User: A tryptophan on a strand, flanked by a histidine and a glutamate, marks a site on a SET domain-containing protein from Morchella. What does a 90-residue minibinder need to fit there?

The target sequence is: MTTESPFVILDVPNKGQSVFAVRFIPAGTSLFQEPPIITVEDAQATAKIVSLNRAFSQLSAEQKTAYLSLCNSQPASDTALTEVDIAVLGIWKTNTFVLDDQGMINGIFQMSSRLNHSCLGGENAHWEWSEEEKLMRFWTDRDIEAGEEITHCYRPDWRMGTKNRREALMENYGFWCTCKVCESPEED

The starting binder is: MLKISVESDEEREFFMKLGKYLDDEEISEEAIAMKALFKYLLKRGKDFDDYDEDELVDLLYQALIENGTDDDEAYRLAEKYIRRIMRRMR

Folding the sequences together gives this model.
């Protein structure tokens, strides 16, 4: 029996942090679980900047450090916001998970944010949120070979043509998608 | 912006079938509504393909009500999303 994690986080040039299997992982495997760094509940589809900043200000120093370590895909803005407010908002826009069935509860997570995207059908993992336990869990959906990247689909609803989908992913998450779905011929 | 879960092969297939008929909004209230419909149908052993457009409006309406959407808004959204999706599928 091995006690070593079946995956590793690596920095990939021009891509950032990515998660790779270091040995074979069977389908249906629980990869990890974690609590959120922050949750925000708002009656609207997105958190307002005021609500987000209030929640962030209530975080511990350790939680703020963890939050601020996350990817920020948003360009610098010429708004009246402070540098910190711009960073908090940019990280939020890049990393939010929808936790409830109405889209009102959103969360930011440290490890979950390290898993990269594959478009629907190309991913090998998924996540579930437990409201009772306040825990995020990731599971494999298929057998994953050593050296293979572990990915999930950020937007199963984004089934537009490949060019438009890649542009949306770049604008919102900061990467040009090269997953196998995006590199296959488009259907007409 | 928001990351939306796909929790099973059944849900993946649901979005594979329907996703190209959804709007590609930055924040997709429609996608969240479609997940609600999927969960509602799955819980009851129902299949999207077994229902006509008017029945699907009612089913989405019921799913939204179950999740706490107020009555007038749930009906408005159910009409809007189902009619649009079905039009695009024709």
């Amino acid at each position: 029996m091995t006690t070593e994690s079946p995956f590793v986080i690596l920095d990939v040039p021009n891509k950032g942090q990515s998660v790779f299997a270091v040995r074979f992982i069977p389908a249906g495997t629980s990869l990890f679980q974690e609590p959120p760094i922050i949750t925000v509940e708002d009656a609207q589809a997105t958190a307002k900047i005021v609500s987000l900043n209030r929640a962030f200000s209530q975080l511990s120093a350790e939680q703020k450090t963890a939050y601020l370590s996350l990817c920020n895909s948003q360009p610098a803005s010429d708004t009246a916001l402070t540098e910190v407010d711009i960073a908090v908002l940019g990280i939020w826009k890049t990393n939010t998970f929808v936790l409830d069935d109405q889209g009102m509860i959103n969360g930011i997570f440290q490890m979950s944010s390290r898993l990269n995207h594959s478009c629907l059908g190309g991913e090998n993992a998924h996540w579930e949120w437990s409201e009772e336990e306040k825990l995020m869990r990731f599971w494999t959906d298929r057998d994953i070979e050593a050296g293979e990247e572990i990915t999930h689909c950020y937007r199963p609803d984004w089934r537009m043509g490949t060019k438009n989908r890649r542009e949306a992913l770049m604008e919102n998450y900061g990467f040009w998608c090269t997953c196998k779905v995006c590199e296959s011929p488009e259907e007409d | 912006m928001l990351k939306i879960s796909v929790e099973s092969d059944e849900e993946r297939e649901f979005f594979m079938k329907l996703g190209k008929y959804l709007d590609d909004e930055e924040i997709s209230e429609e996608a969240i509504a479609m997940k609600a419909l999927f969960k509602y149908l799955l819980k009851r052993g129902k299949d999207f393909d077994d229902y006509d457009e008017d029945e699907l409006v009612d089913l989405l309406y019921q799913a939204l009500i179950e999740n706490g959407t107020d009555d007038d808004e749930a009906y408005r959204l159910a009409e809007k999303y189902i009619r649009r999706i079905m039009r695009r599928m024709r």

Reply: That tryptophan is target W127. The binder's N-terminal loop runs past it, making backbone hydrogen bonds with target T96, V98 and Y154, while its helices meet the surrounding loops. All structures and substitution effects here are inferred from computational predictions, not measured.

User: Is K3F/E25M a gain, a loss or neutral for binding?

Reply: A large predicted loss. Binder K3 lay against target N95, F97, Y154 and Y173, and binder E25's backbone bonded to target R155. The variant cannot be placed reliably, and neither substitution can be blamed alone. The starting design remains the current lead.

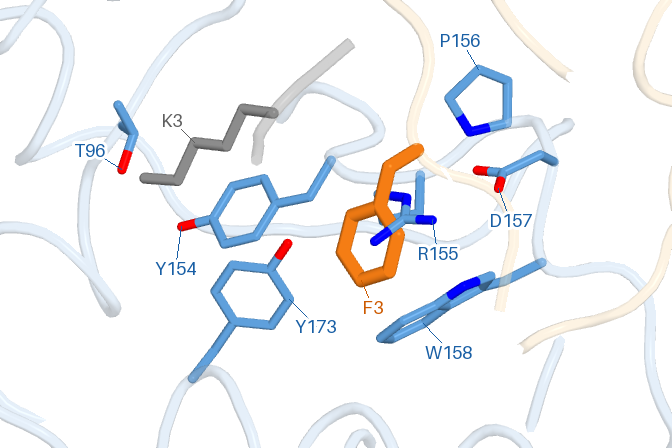
K3F is overlaid near target T96, Y154 and Y173, with the old side chain gray, the new one orange and target residues blue. In every panel, a dashed line is a polar contact in that particular model; the text follows the consensus of the predictions, so the two can differ.

User: Is binding worse or better with I27S?

Reply: Better, as modelled, so it is carried forward. Binder I27, in a loop, only grazed target R155, and serine makes no lasting contact. The contacts don't explain the gain, though a small polar residue may suit a loop with little to pack against.

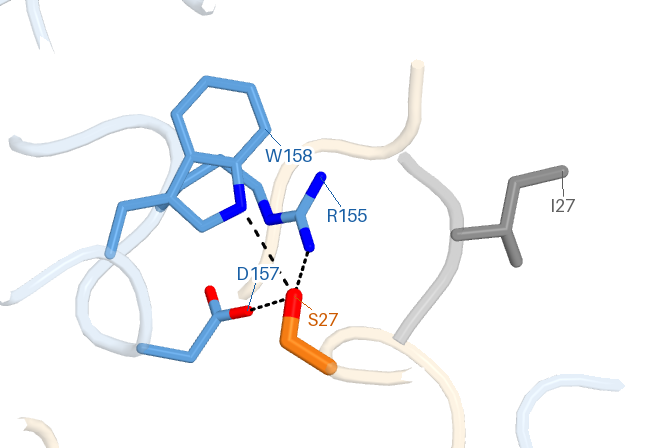
I27S is shown near target R155, D157 and W158.

User: Would M1Q/N67F strengthen the binder's grip?

Reply: No, predicted binding stays roughly where it was, and the pair is not kept. Binder position 1 trades packing on target K93 for a backbone hydrogen bond with it. In helix 3, position 67 gives up target Q102 to rest on D101. Both swaps may be harmless, or they may offset each other.

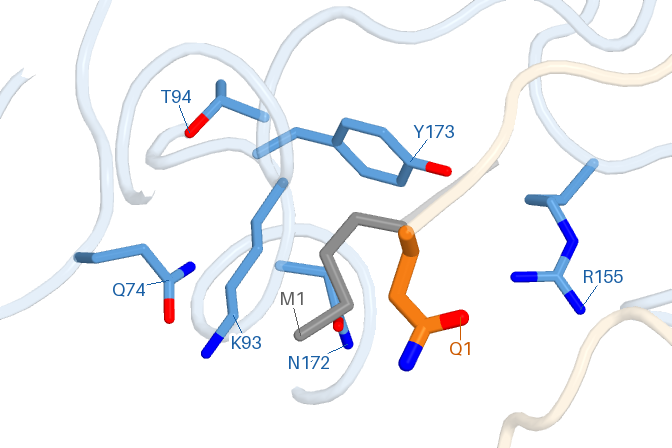
M1Q is shown with target K93, N172 and Y173.

User: I'm worried K3A might wreck binding. Should I be?

Reply: Yes, binding is predicted to worsen, so lysine stays. Alanine keeps the backbone bonds to target T96 and V98 and still touches F97, but loses N95 and Y154. Lysine's long carbon chain probably supplies packing that a methyl group cannot.

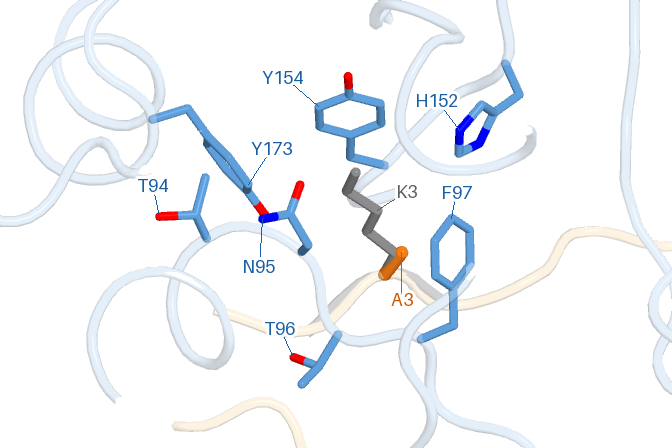
K3A is shown with target N95, F97 and Y154.

User: How does M1S/G19Y change affinity?

Reply: It is predicted to lower it sharply, and both are dropped. Binder M1 rested on target K93 and N172, while G19, in helix 1, skimmed target D157 and R159. No dependable complex emerges. Tyrosine may crowd that loop, but this step cannot separate the two substitutions.

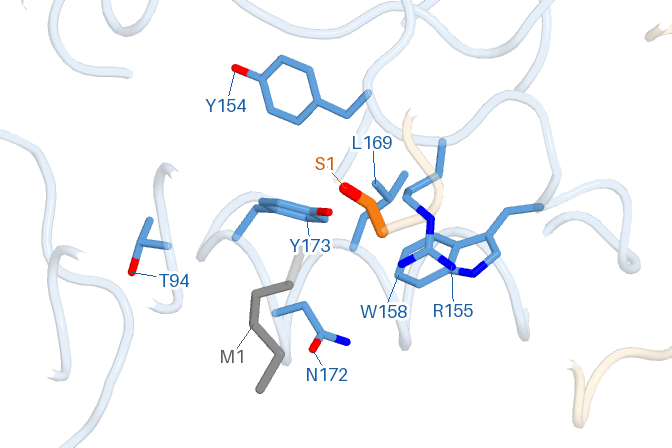
M1S is overlaid near target R155, N172 and Y173.

User: Would you label E7L a gain, a loss or neutral?

Reply: A large computed loss, so glutamate stays. Binder E7 lay against target E128, and removing a like charge might seem helpful. Yet with leucine the binder's placement becomes uncertain, which the contacts do not explain.

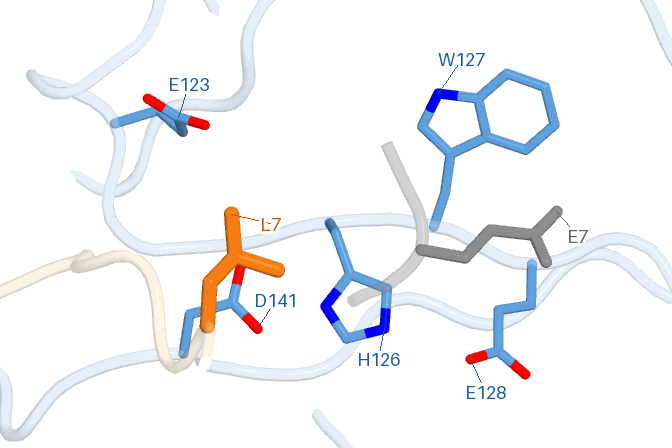
E7L is overlaid near target H126, W127 and E128.

User: Does A31I make binding worse or better?

Reply: Better in the prediction, and it joins I27S in the current lead. In binder helix 2, alanine touched only target D157, whereas isoleucine spans R155, P156 and D157. The larger hydrophobic side chain probably fills space against this loop. The binder's N-terminus also adjusts, with L2's backbone bond moving from target Y173 to R155.

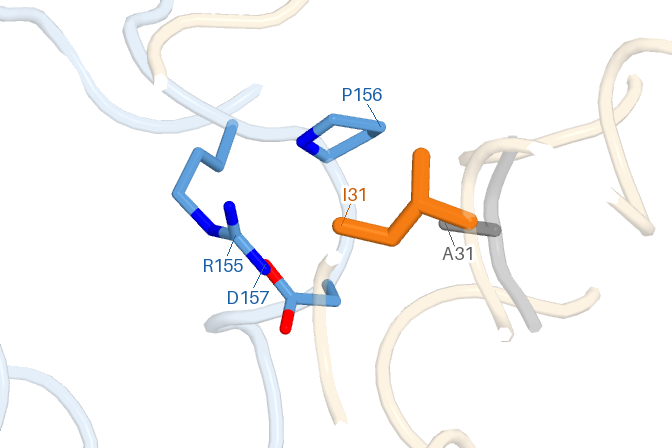
A31I is shown with target R155, P156 and D157.

User: Would E29M tighten the grip?

Reply: No, it weakens the modelled grip and is set aside. Neither residue at this helix 2 position holds a target contact. Elsewhere, binder L2 loses target T96 and its bond to R155, regaining Y173, and binder S5 loses a bond to target W127. The effect seems indirect.

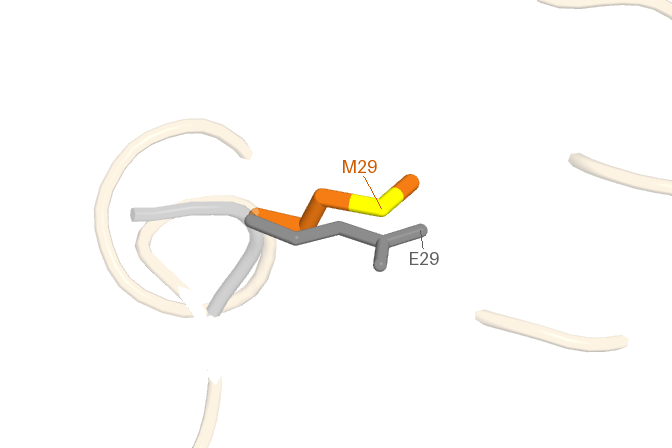
E29M is shown with no target residue close enough to draw.

User: Should I worry that G19A might wreck binding?

Reply: Yes, binding is predicted to worsen greatly, so glycine stays. Binder G19 just brushed target P156, D157 and R159, and one added methyl leaves no convincing bound arrangement. Helix 1 may pass too close for any side chain, which would also fit the earlier variant containing G19Y.

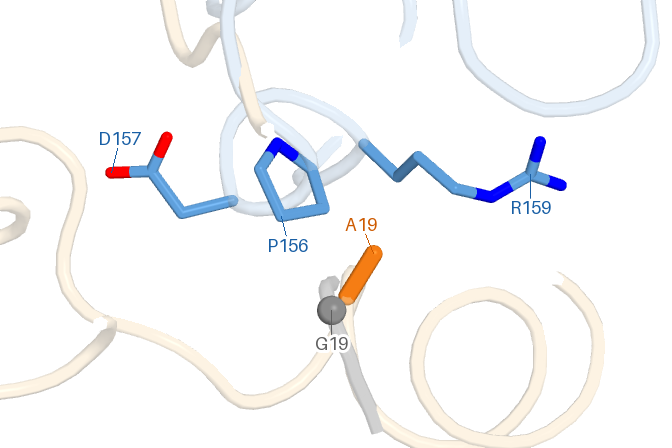
G19A is overlaid near target P156, D157 and R159.

User: What does D9W do to affinity?

Reply: Expected affinity falls steeply, so it is not kept. In the current lead, D9 of helix 1 forms a salt bridge with target R142. Bulky, neutral tryptophan cannot replace that pairing, which may be why the variant has no reliable placement.

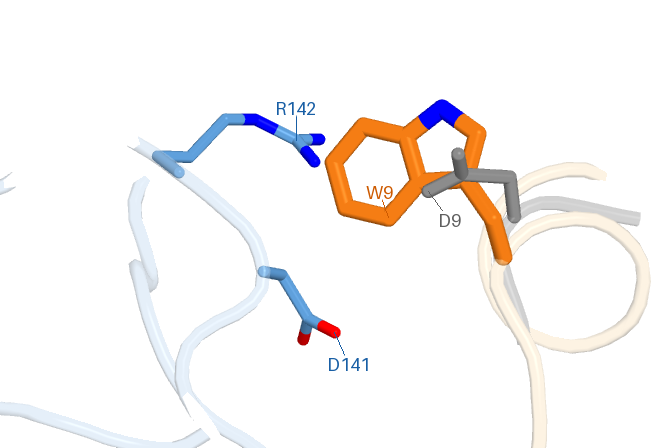
D9W is overlaid near target D141 and R142.

User: Gain, loss or neutral for R12Q?

Reply: A large predicted loss, so arginine stays. Binder R12 lies on target L120 and forms salt bridges with E123 and D141, despite target R142 nearby. Glutamine yields no trustworthy complex, plausibly because it lacks the reach and charge to engage both acids.

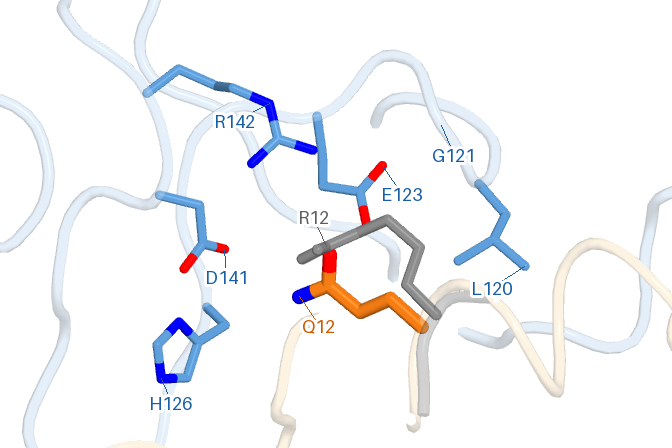
R12Q is overlaid near target L120, E123 and D141.

User: Is binding worse or better with Y21W?

Reply: Far worse, as computed, and tyrosine is retained. Binder Y21 has no persistent target contact, yet the variant docks unconvincingly. The contacts offer no explanation; perhaps the larger ring disturbs the binder's own fold.

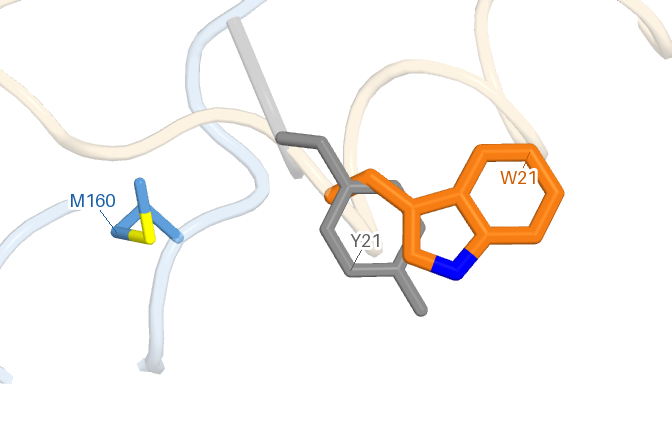
Y21W is overlaid near target M160.

User: Would V6N strengthen the hold on the target?

Reply: No, it greatly weakens the predicted hold and is discarded. Binder V6 nestles against target L120 and P156, both nonpolar. Asparagine leaves the binding mode unresolved, probably because its amide is costly to bury there.

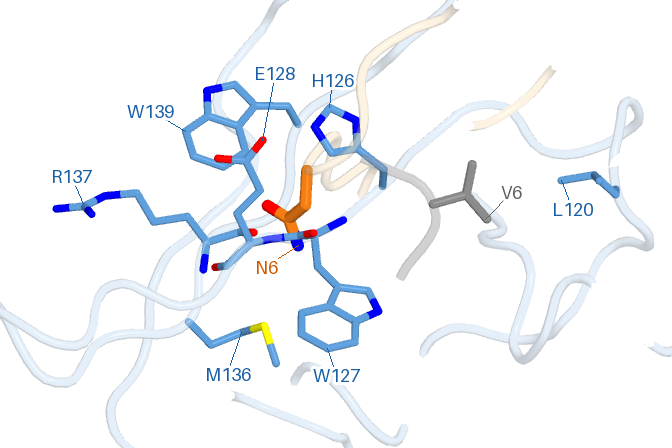
V6N is overlaid near target L120, H126 and W127.

User: I'm worried about K3L/R12P. Should I be?

Reply: Yes, predicted binding is much worse, and the current lead stands. The pair removes binder K3, which lies against the target's aromatic rings, along with binder R12's salt bridges, and no credible complex results. Proline may also distort helix 1, but each substitution's share is unknown.

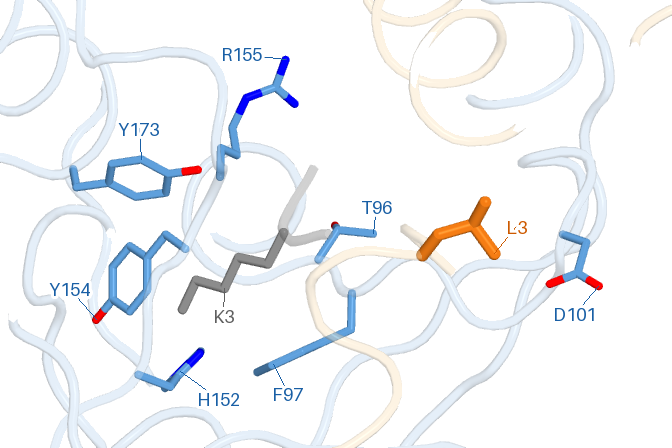
K3L is overlaid near target F97, Y154 and Y173.

User: How does L22Y change affinity?

Reply: It lowers modelled affinity a great deal, so leucine stays. Binder L22, in a loop, sat against target D157, while tyrosine merely grazes R159. Binder L2 and S5 also lose hydrogen bonds to target R155 and W127, respectively. The ring may not fit leucine's space.

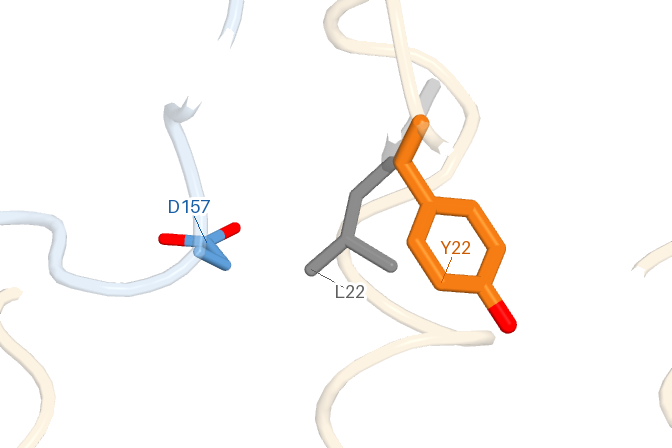
L22Y is shown with target D157.

User: How would you label L2P/S28T: gain, loss or neutral?

Reply: A predicted gain, and both enter the current lead. Binder P2 loses target T96 but keeps V98 and the backbone bond to R155. Binder T28 bonds to target R155 as serine did, and binder I32 picks up target G103. Proline may stiffen the N-terminal loop, but neither substitution can be credited alone.

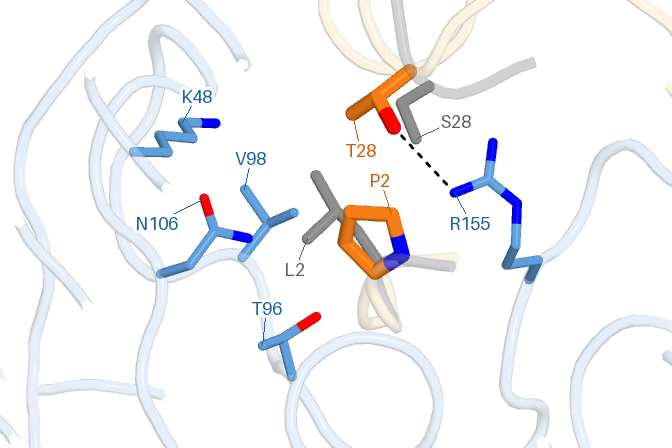
L2P/S28T is shown with target T96, V98 and R155.

User: Is binding worse or better with I32N?

Reply: Far worse by prediction, so isoleucine stays. Binder I32, in helix 2, covered target Q102 and G103, whereas asparagine shifts to D101. Farther off, binder V6 loses target L120. Nonpolar bulk here probably helps seat the whole binder.

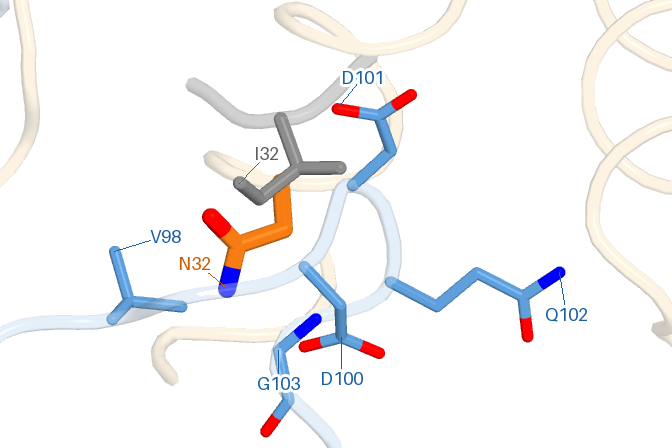
I32N is shown with target D101, Q102 and G103.

User: Which design comes out best, and what does this target want?

Reply: The best carries L2P/I27S/S28T/A31I. It is predicted to bind far better than the start, with a confidently modelled interface.

Its sequence is: MPKISVESDEEREFFMKLGKYLDDEESTEEIIAMKALFKYLLKRGKDFDDYDEDELVDLLYQALIENGTDDDEAYRLAEKYIRRIMRRMR

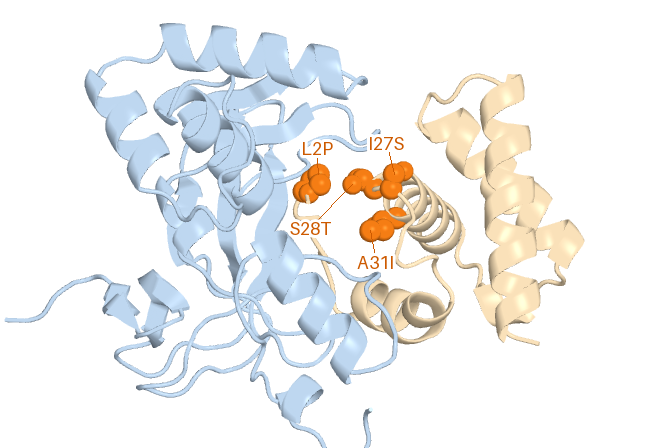
The final complex shows the target in pale blue and the binder in pale orange, with the L2P/I27S/S28T/A31I side chains as orange spheres.

The predictions favor an N-terminal binder loop whose backbone pairs with target T96, V98 and Y154, with a long lysine at 3 against the target's aromatic rings and a nonpolar valine at 6 against target L120 and P156. In helix 1 they favor complementary charges: D9 for target R142, and R12 for target E123 and D141.

Around the target's R155 to D157 loop, size appears decisive: the binder does best with isoleucine at 31, leucine at 22 and glycine at 19. Hydrophobic I32 suits target Q102 and G103. Serine is preferred at binder position 27, and P2 and T28 are supported only as a pair.

The predictions argue against polar amides at binder positions 6 and 32, added bulk at 19 and 22, and removing the salt bridges of helix 1. They also favor keeping binder E7, Y21 and E29, whose value is not apparent from their contacts.